The target is a DUF306 domain-containing protein from Flavobacteriaceae. The site addressed here combines several β-strand residues with neighbouring loops and a helical segment.

Target sequence: MKKALKNLFACAIVVCANVSCSDSENDAETNPVSGSWRVEEVKISDGTLTQRAPNDEDIIITFEEGGAFTGSTSANTFGGRYEIEGTTLTMTEFTTTEVADTPFAGVFFDAISEAIVPNTTYAQFGFSFESQDLILIFGNSGEIVLEKQ

Starting minibinder, 93 residues: MKKLIVNFAGYPLEFDGEEIKVSKKKLDDGVLYRFVVTRKGKKVVHEVYVYYDDDGNIKLFVSRSPNYSKEKMKIINDVPDDEFEPDYDVEIR

In silico complex, binder last:
């Protein structure tokens, strides 16, 4: 499974979540990751490799309140679904186009792949905030730094 | 711990580890760099392929696995490091 992340997220089983009759789904809570973010820095491979975004290259991720996300790199688009629980963000679905792309985009997609929980198709991150940045952590010393747009 | 900052024509990569070994190999249309980073008793291999596209721009392909697809690369010779230098800077701090 090289860089074909879209195939890793082909789990369509999450549709039945609406069976709960408690009506506690009224999340007045503000989704803390909602909005658009630019990828500033990616640390992968057990923390051995860090790449910062080149000045004129934007990878943008938009997290929507309804649990969808979309994004783009220089050459590709991506998107899927996500869930928040506590300080954990889980991408339950991730798809992308597969056009030849930049080295930075490759490192970014590799980070998503490294965040996949063993024996699942879900990518999972801890998250925290530092100033205006959303920090995603994953695996062993992995990190994605996102800047609010 | 050591940190090696490598700037490939505006694409800075930072390698962090207890030991970092660098080697390179000439390919048909570029150079393959290999960084072997030792950290916490484990070796992680990063490969960086640097080449010129049809418009003369320097392009990079970064892989952290030696088992990634090699079908996009053709190795025609092993070139000694001192006979082939890519056009970019290497910085250690």
């Amino acid at each position: 499974m090289k860089k074909a992340l879209k195939n890793l997220f082909a789990c369509a089983i999450v549709v039945c979540a609406n069976v709960s009759c408690s009506d506690s789904e009224n999340d007045a809570e503000t989704n803390p990751v909602s909005g658009s973010w630019r990828v500033e820095e990616v640390k992968i491979s057990d923390g051995t490799l860090t790449q910062r975004a080149p000045n004129d290259e934007d990878i943008i991720i938009t997290f929507e309140e309804g649990g969808a996300f979309t994004g783009s790199t220089s050459a590709n688009t991506f998107g899927g679904r996500y869930e928040i629980e506590g300080t954990t963000l889980t991408m339950t679905e991730f798809t992308t186009t597969e056009v030849a792309d930049t080295p930075f985009a490759g490192v970014f997609f590799d980070a998503i792949s490294e965040a996949i929980v063993p024996n699942t198709t879900y990518a999972q991150f801890g998250f925290s905030f530092e100033s205006q940045d959303l920090i995603l952590i994953f695996g062993n010393s992995g990190e994605i730094v996102l800047e609010k747009q | 711990m050591k940190k090696l900052i490598v700037n490939f024509a505006g694409y800075p990569l930072e390698f962090d580890g207890e030991e970092i070994k660098v080697s390179k190999k000439k390919l048909d249309d570029g150079v393959l760099y290999r960084f072997v980073v030792t950290r916490k008793g484990k070796k992680v291999v990063h490969e960086v392929y640097v080449y010129y596209d049809d418009d003369g721009n320097i392009k990079l392909f970064v892989s952290r696995s030696p088992n990634y697809s090699k079908e996009k690369m053709k190795i025609i010779n092993d070139v000694p490091d001192d006979e082939f230098e890519p056009d970019y800077d290497v910085e250690i701090r």

All structures and all effects on binding are computational predictions, not measurements. In the starting model, strand 2 of the binder pairs with a target strand through backbone hydrogen bonds from binder Glu14 to target Thr50 and from binder Asp16 to target Thr48. Side chains from binder strands 2 to 5 also meet the target. Each round makes one substitution in the binder and compares it with the reference, the best design so far, which is initially the starting sequence.

In round 1, Phe15Gln in strand 2 is predicted to be severely damaging. The phenylalanine ring rests against target Leu49, whereas the glutamine variant cannot be placed reliably on the target. A polar amide is probably a poor replacement for an aromatic ring against this hydrophobic side chain.

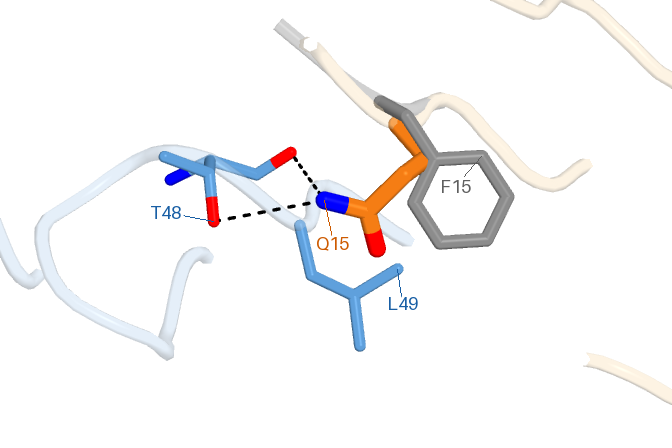
Phe15Gln is shown with target Thr48 and Leu49, with the old side chain in gray, the new one in orange and target residues in blue. In every panel, a dashed line is a polar contact in that particular model; the text counts only contacts that most of the models share.

Round 2 tests His46Arg in strand 4, which is expected to hurt. The histidine hydrogen-bonds to target Thr48 and lies against target Leu49; with arginine, the binding arrangement becomes uncertain. The longer, charged side chain may be unable to reproduce the compact ring's combination of polar and nonpolar contact.

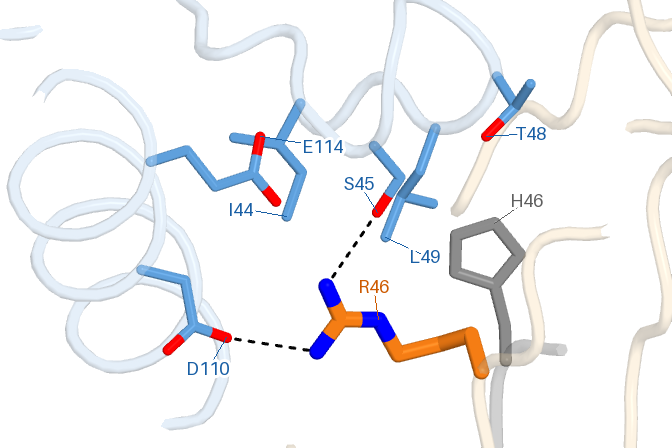
His46Arg is shown with target Ile44, Ser45, Thr48, Leu49, Asp110 and Glu114.

With Arg39Asp in strand 3, round 3, the modelled interaction gets weaker. Arginine donates a hydrogen bond to the backbone of target Gly47 and lies along that residue and Thr48. The variant has no dependable docked structure. Aspartate is much shorter and cannot donate such a bond, which plausibly accounts for the loss.

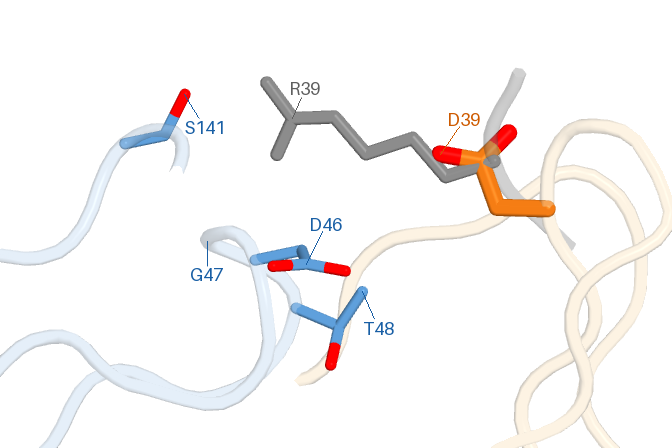
Arg39Asp is shown with target Asp46, Gly47, Thr48 and Ser141.

Round 4 introduces Tyr11Lys in strand 2, and this is expected to hurt considerably. The tyrosine contacts target Pro54, in a loop, and Pro103, in the helical segment, but no well-defined complex emerges with lysine. Aromatic rings pack well against prolines, and a flexible, charged chain likely cannot supply the same broad surface.

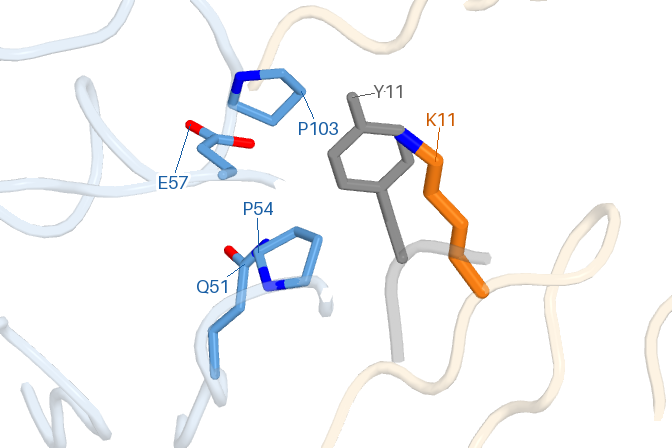
Tyr11Lys is overlaid on the reference pose beside target Gln51, Pro54, Glu57 and Pro103.

In round 5, His46Leu makes the modelled interaction much weaker, leaving the binder's placement unresolved. Leucine could in principle pack against target Leu49, but it cannot form the histidine's hydrogen bond to target Thr48. Taken with the arginine result, this suggests that the position needs a polar group in a particular geometry, and that hydrophobic bulk is not enough.

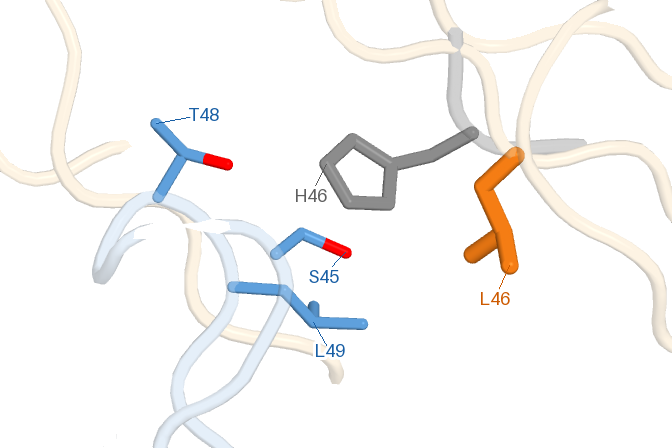
His46Leu is shown with target Ser45, Thr48 and Leu49.

Phe15Ser, in round 6, is predicted to be highly damaging. The ring that covers target Leu49 gives way to a small hydroxyl-bearing side chain, and no trustworthy pose results. Since serine and glutamine differ in size yet both fare badly, the loss of nonpolar surface is the likely common cause.

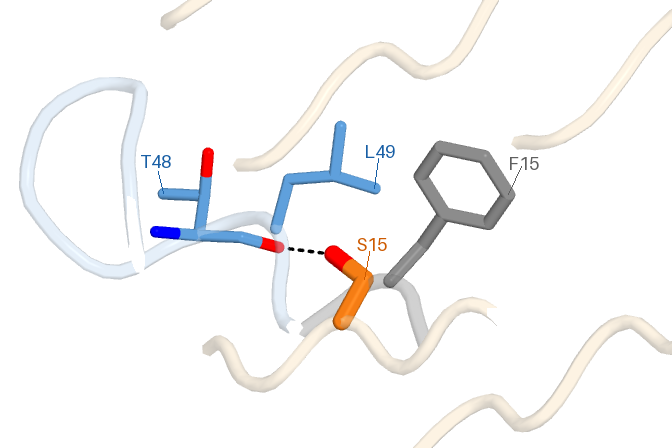
Phe15Ser is shown with target Thr48 and Leu49.

Round 7 makes Leu60Ile in strand 5, which is predicted to be tolerated, without a clear gain. Both isomers sit against target Pro103, so this hydrophobic contact appears to accept either branching pattern. Binder Glu14 also picks up packing against target Thr50, but the starting design remains the reference.

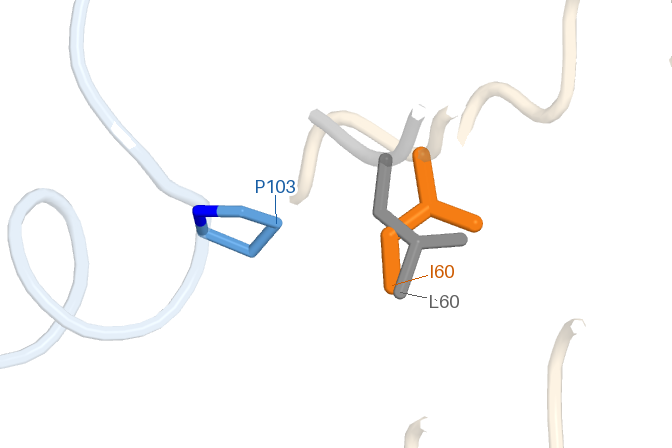
Leu60Ile is shown with target Pro103.

In round 8, Val37His in strand 3 is expected to hurt badly. Valine nestles against target Thr48, while the histidine variant finds no convincing position. A larger, polar ring may crowd this threonine, whose backbone also takes part in the strand pairing.

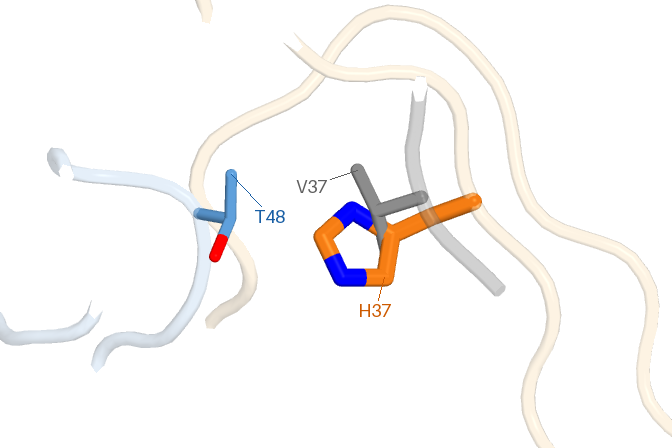
Val37His is overlaid on the reference pose beside target Thr48.

Round 9 tries Val37Ala, and the modelled interaction gets far weaker. Alanine lacks the branched methyl groups with which valine can reach target Thr48, and the complex is again poorly defined. Crowding cannot explain this result, so the position seems to require a close fit, with too little volume also costly.

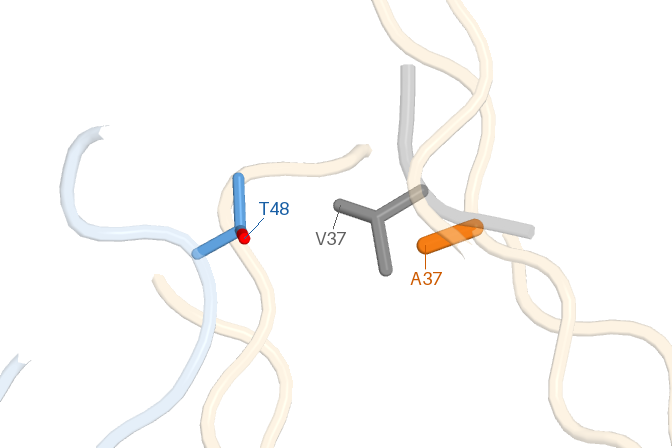
Val37Ala is overlaid on the reference pose beside target Thr48.

In round 10, Val62Leu in strand 5 is predicted to be advantageous. Valine only grazes target Leu49 and Pro103, and leucine makes similarly light contact with target Leu49 and Val107. The binder shifts, and its Glu14 gains packing against target Thr50. The longer side chain may seat the sheet better on this nonpolar patch, although such faint contacts do not establish the cause. The Val62Leu variant becomes the reference.

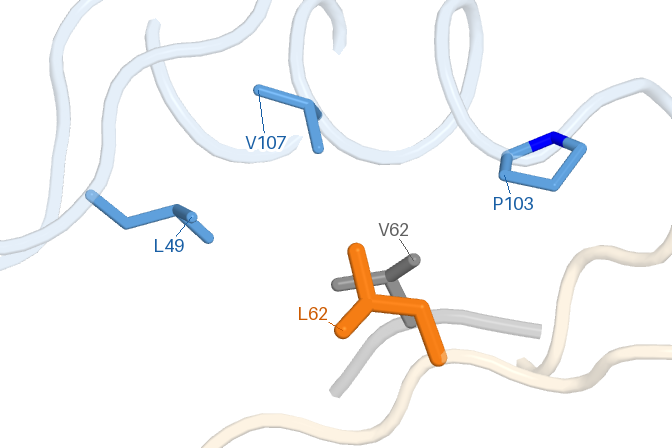
Val62Leu is shown with target Leu49, Pro103 and Val107.

Round 11 places Leu13His in strand 2, a substitution predicted to be very damaging. Leucine lies against target Leu49 and Gln51, next to the paired backbones; with histidine, the docking is unreliable. A rigid, more polar ring presumably fits this stretch less well than an aliphatic side chain.

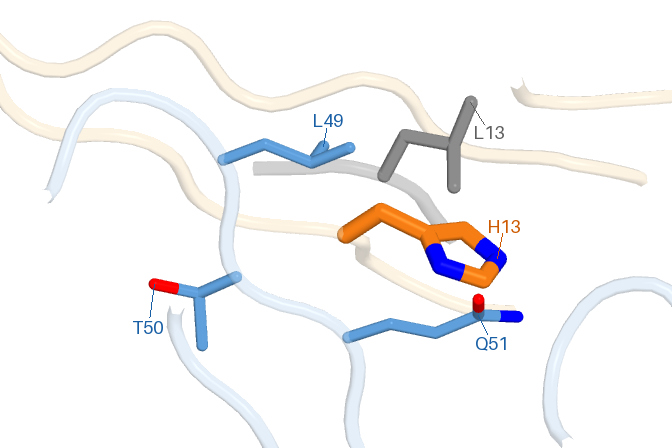
Leu13His is overlaid on the reference pose beside target Leu49, Thr50 and Gln51.

With Val37Gln in round 12, the modelled interaction gets much weaker. Valine's contact with target Thr48 is exchanged for a complex of uncertain geometry. The histidine, alanine and glutamine results together point to a need for a compact, branched hydrophobic residue, and valine's preference for β-strands may contribute as well.

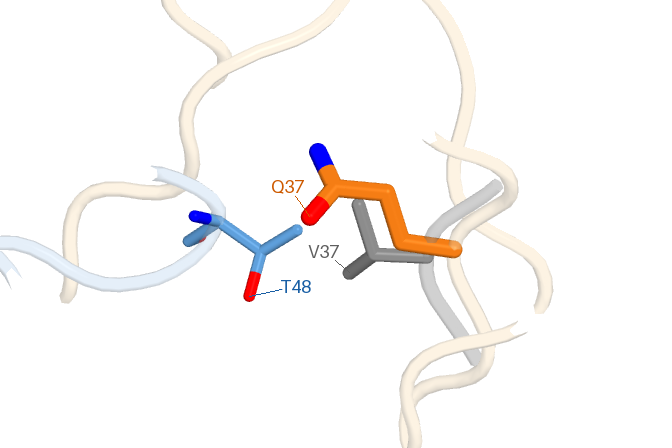
Val37Gln is overlaid on the reference pose beside target Thr48.

Round 13 examines Lys40Val, in a binder loop, which is expected neither to help nor to hurt. Lysine just brushes target Asn140 and Ser141, and valine has no persistent target contact, consistent with a peripheral position. Elsewhere, binder Arg39 gains a hydrogen bond to target Ser141 and binder Ser65 meets target Gly106, without net benefit. The substitution is not kept.

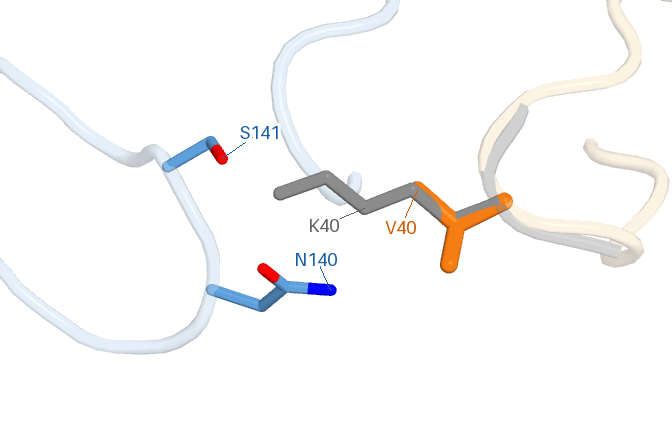
Lys40Val is shown with target Asn140 and Ser141.

In round 14, Pro12Asp in strand 2 is expected to help. Proline makes only glancing contact with target Thr50 and Gln51; aspartate does the same and also comes near target Arg52. Binder Arg39 gains a hydrogen bond to target Ser141, while binder Leu13 loses its packing against target Leu49. Removing proline may let the pairing strand adopt a more regular shape, and a negative charge may suit the nearby arginine, although no salt bridge from Asp12 is seen. Pro12Asp joins Val62Leu in the reference.

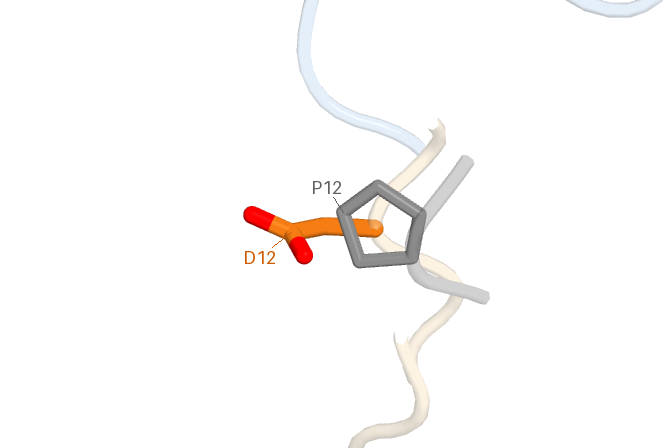
Pro12Asp is shown alone, with no target residue close enough to be drawn.

Round 15 brings Lys42Tyr in strand 4, and the modelled interaction is essentially unchanged. Lysine forms a salt bridge with target Asp46, whereas tyrosine hydrogen-bonds to that residue and rests against it. Either the two arrangements are comparable or neither contributes much. The reference retains lysine.

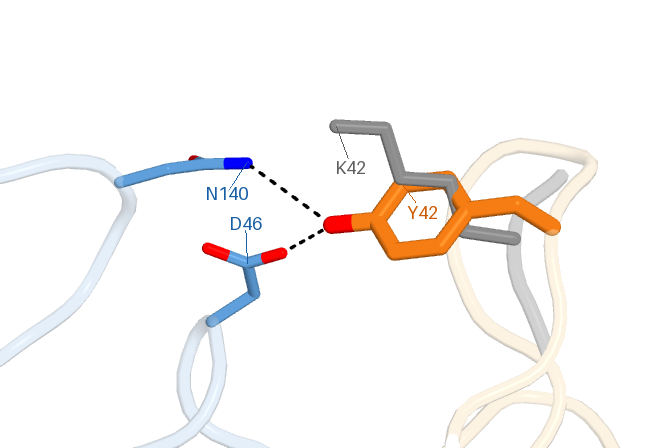
Lys42Tyr is shown with target Asp46 and Asn140.

In round 16, Lys42Ala is predicted to be tolerated, with no appreciable change. The salt bridge to target Asp46 disappears, and alanine makes no lasting contact in its place. The bridge therefore seems to add little, as is common for surface charge pairs that compete with water. This substitution is not carried forward.

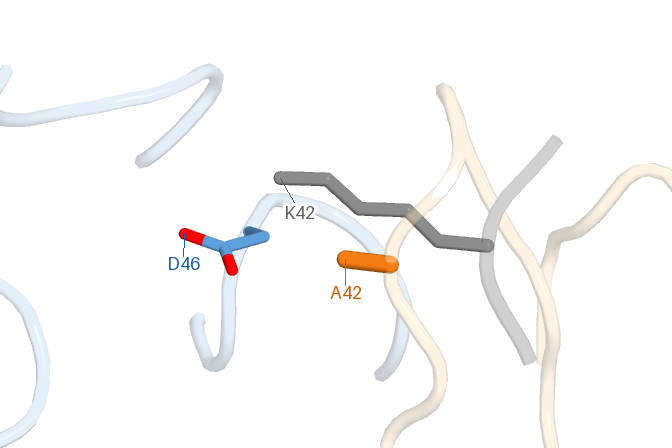
Lys42Ala is shown with target Asp46.

The best design overall carries Pro12Asp and Val62Leu. Its interface is modelled with confidence, and its predicted interaction is much stronger than that of the starting design.

Final sequence: MKKLIVNFAGYDLEFDGEEIKVSKKKLDDGVLYRFVVTRKGKKVVHEVYVYYDDDGNIKLFLSRSPNYSKEKMKIINDVPDDEFEPDYDVEIR

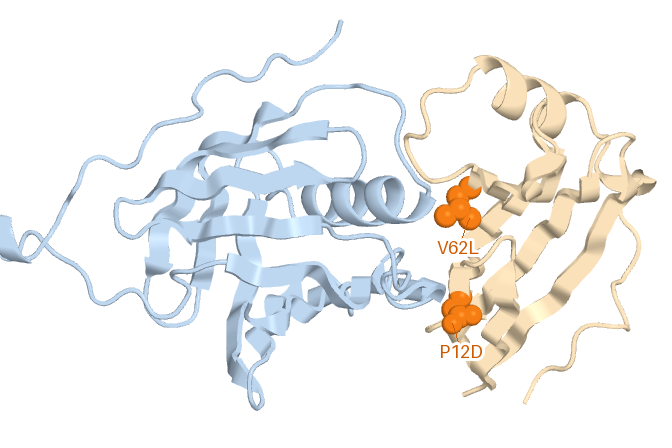
The final complex is shown with the target in pale blue, the binder in pale orange and the side chains from Pro12Asp and Val62Leu as orange spheres.

For this target, the predictions favor a binder that pairs a strand with the backbone of target Thr48 and Thr50 and closely surrounds target Thr48 and Leu49. On the binder, that means a large hydrophobic ring at position 15, a compact branched residue such as valine at 37, a hydrogen-bonding histidine at 46, and a long donor such as arginine at 39 to reach the target's loop backbone. An aromatic residue is favored at binder position 11, where tyrosine covers target Pro54 and Pro103 and, in the final model, hydrogen-bonds to target Glu57. An aliphatic residue suits binder position 13, against target Gln51.

Around this core, the predictions prefer aspartate to proline at binder position 12, and leucine to valine at 62, where it settles against target Pro103 in the final model. Binder position 60 accepts leucine or isoleucine, and positions 40 and 42 appear permissive. The changes to avoid are polar or charged replacements for the binder's packing residues at 11, 13 and 15, a smaller or a larger polar side chain at 37, charge reversal at 39, and arginine or leucine in place of the histidine at 46.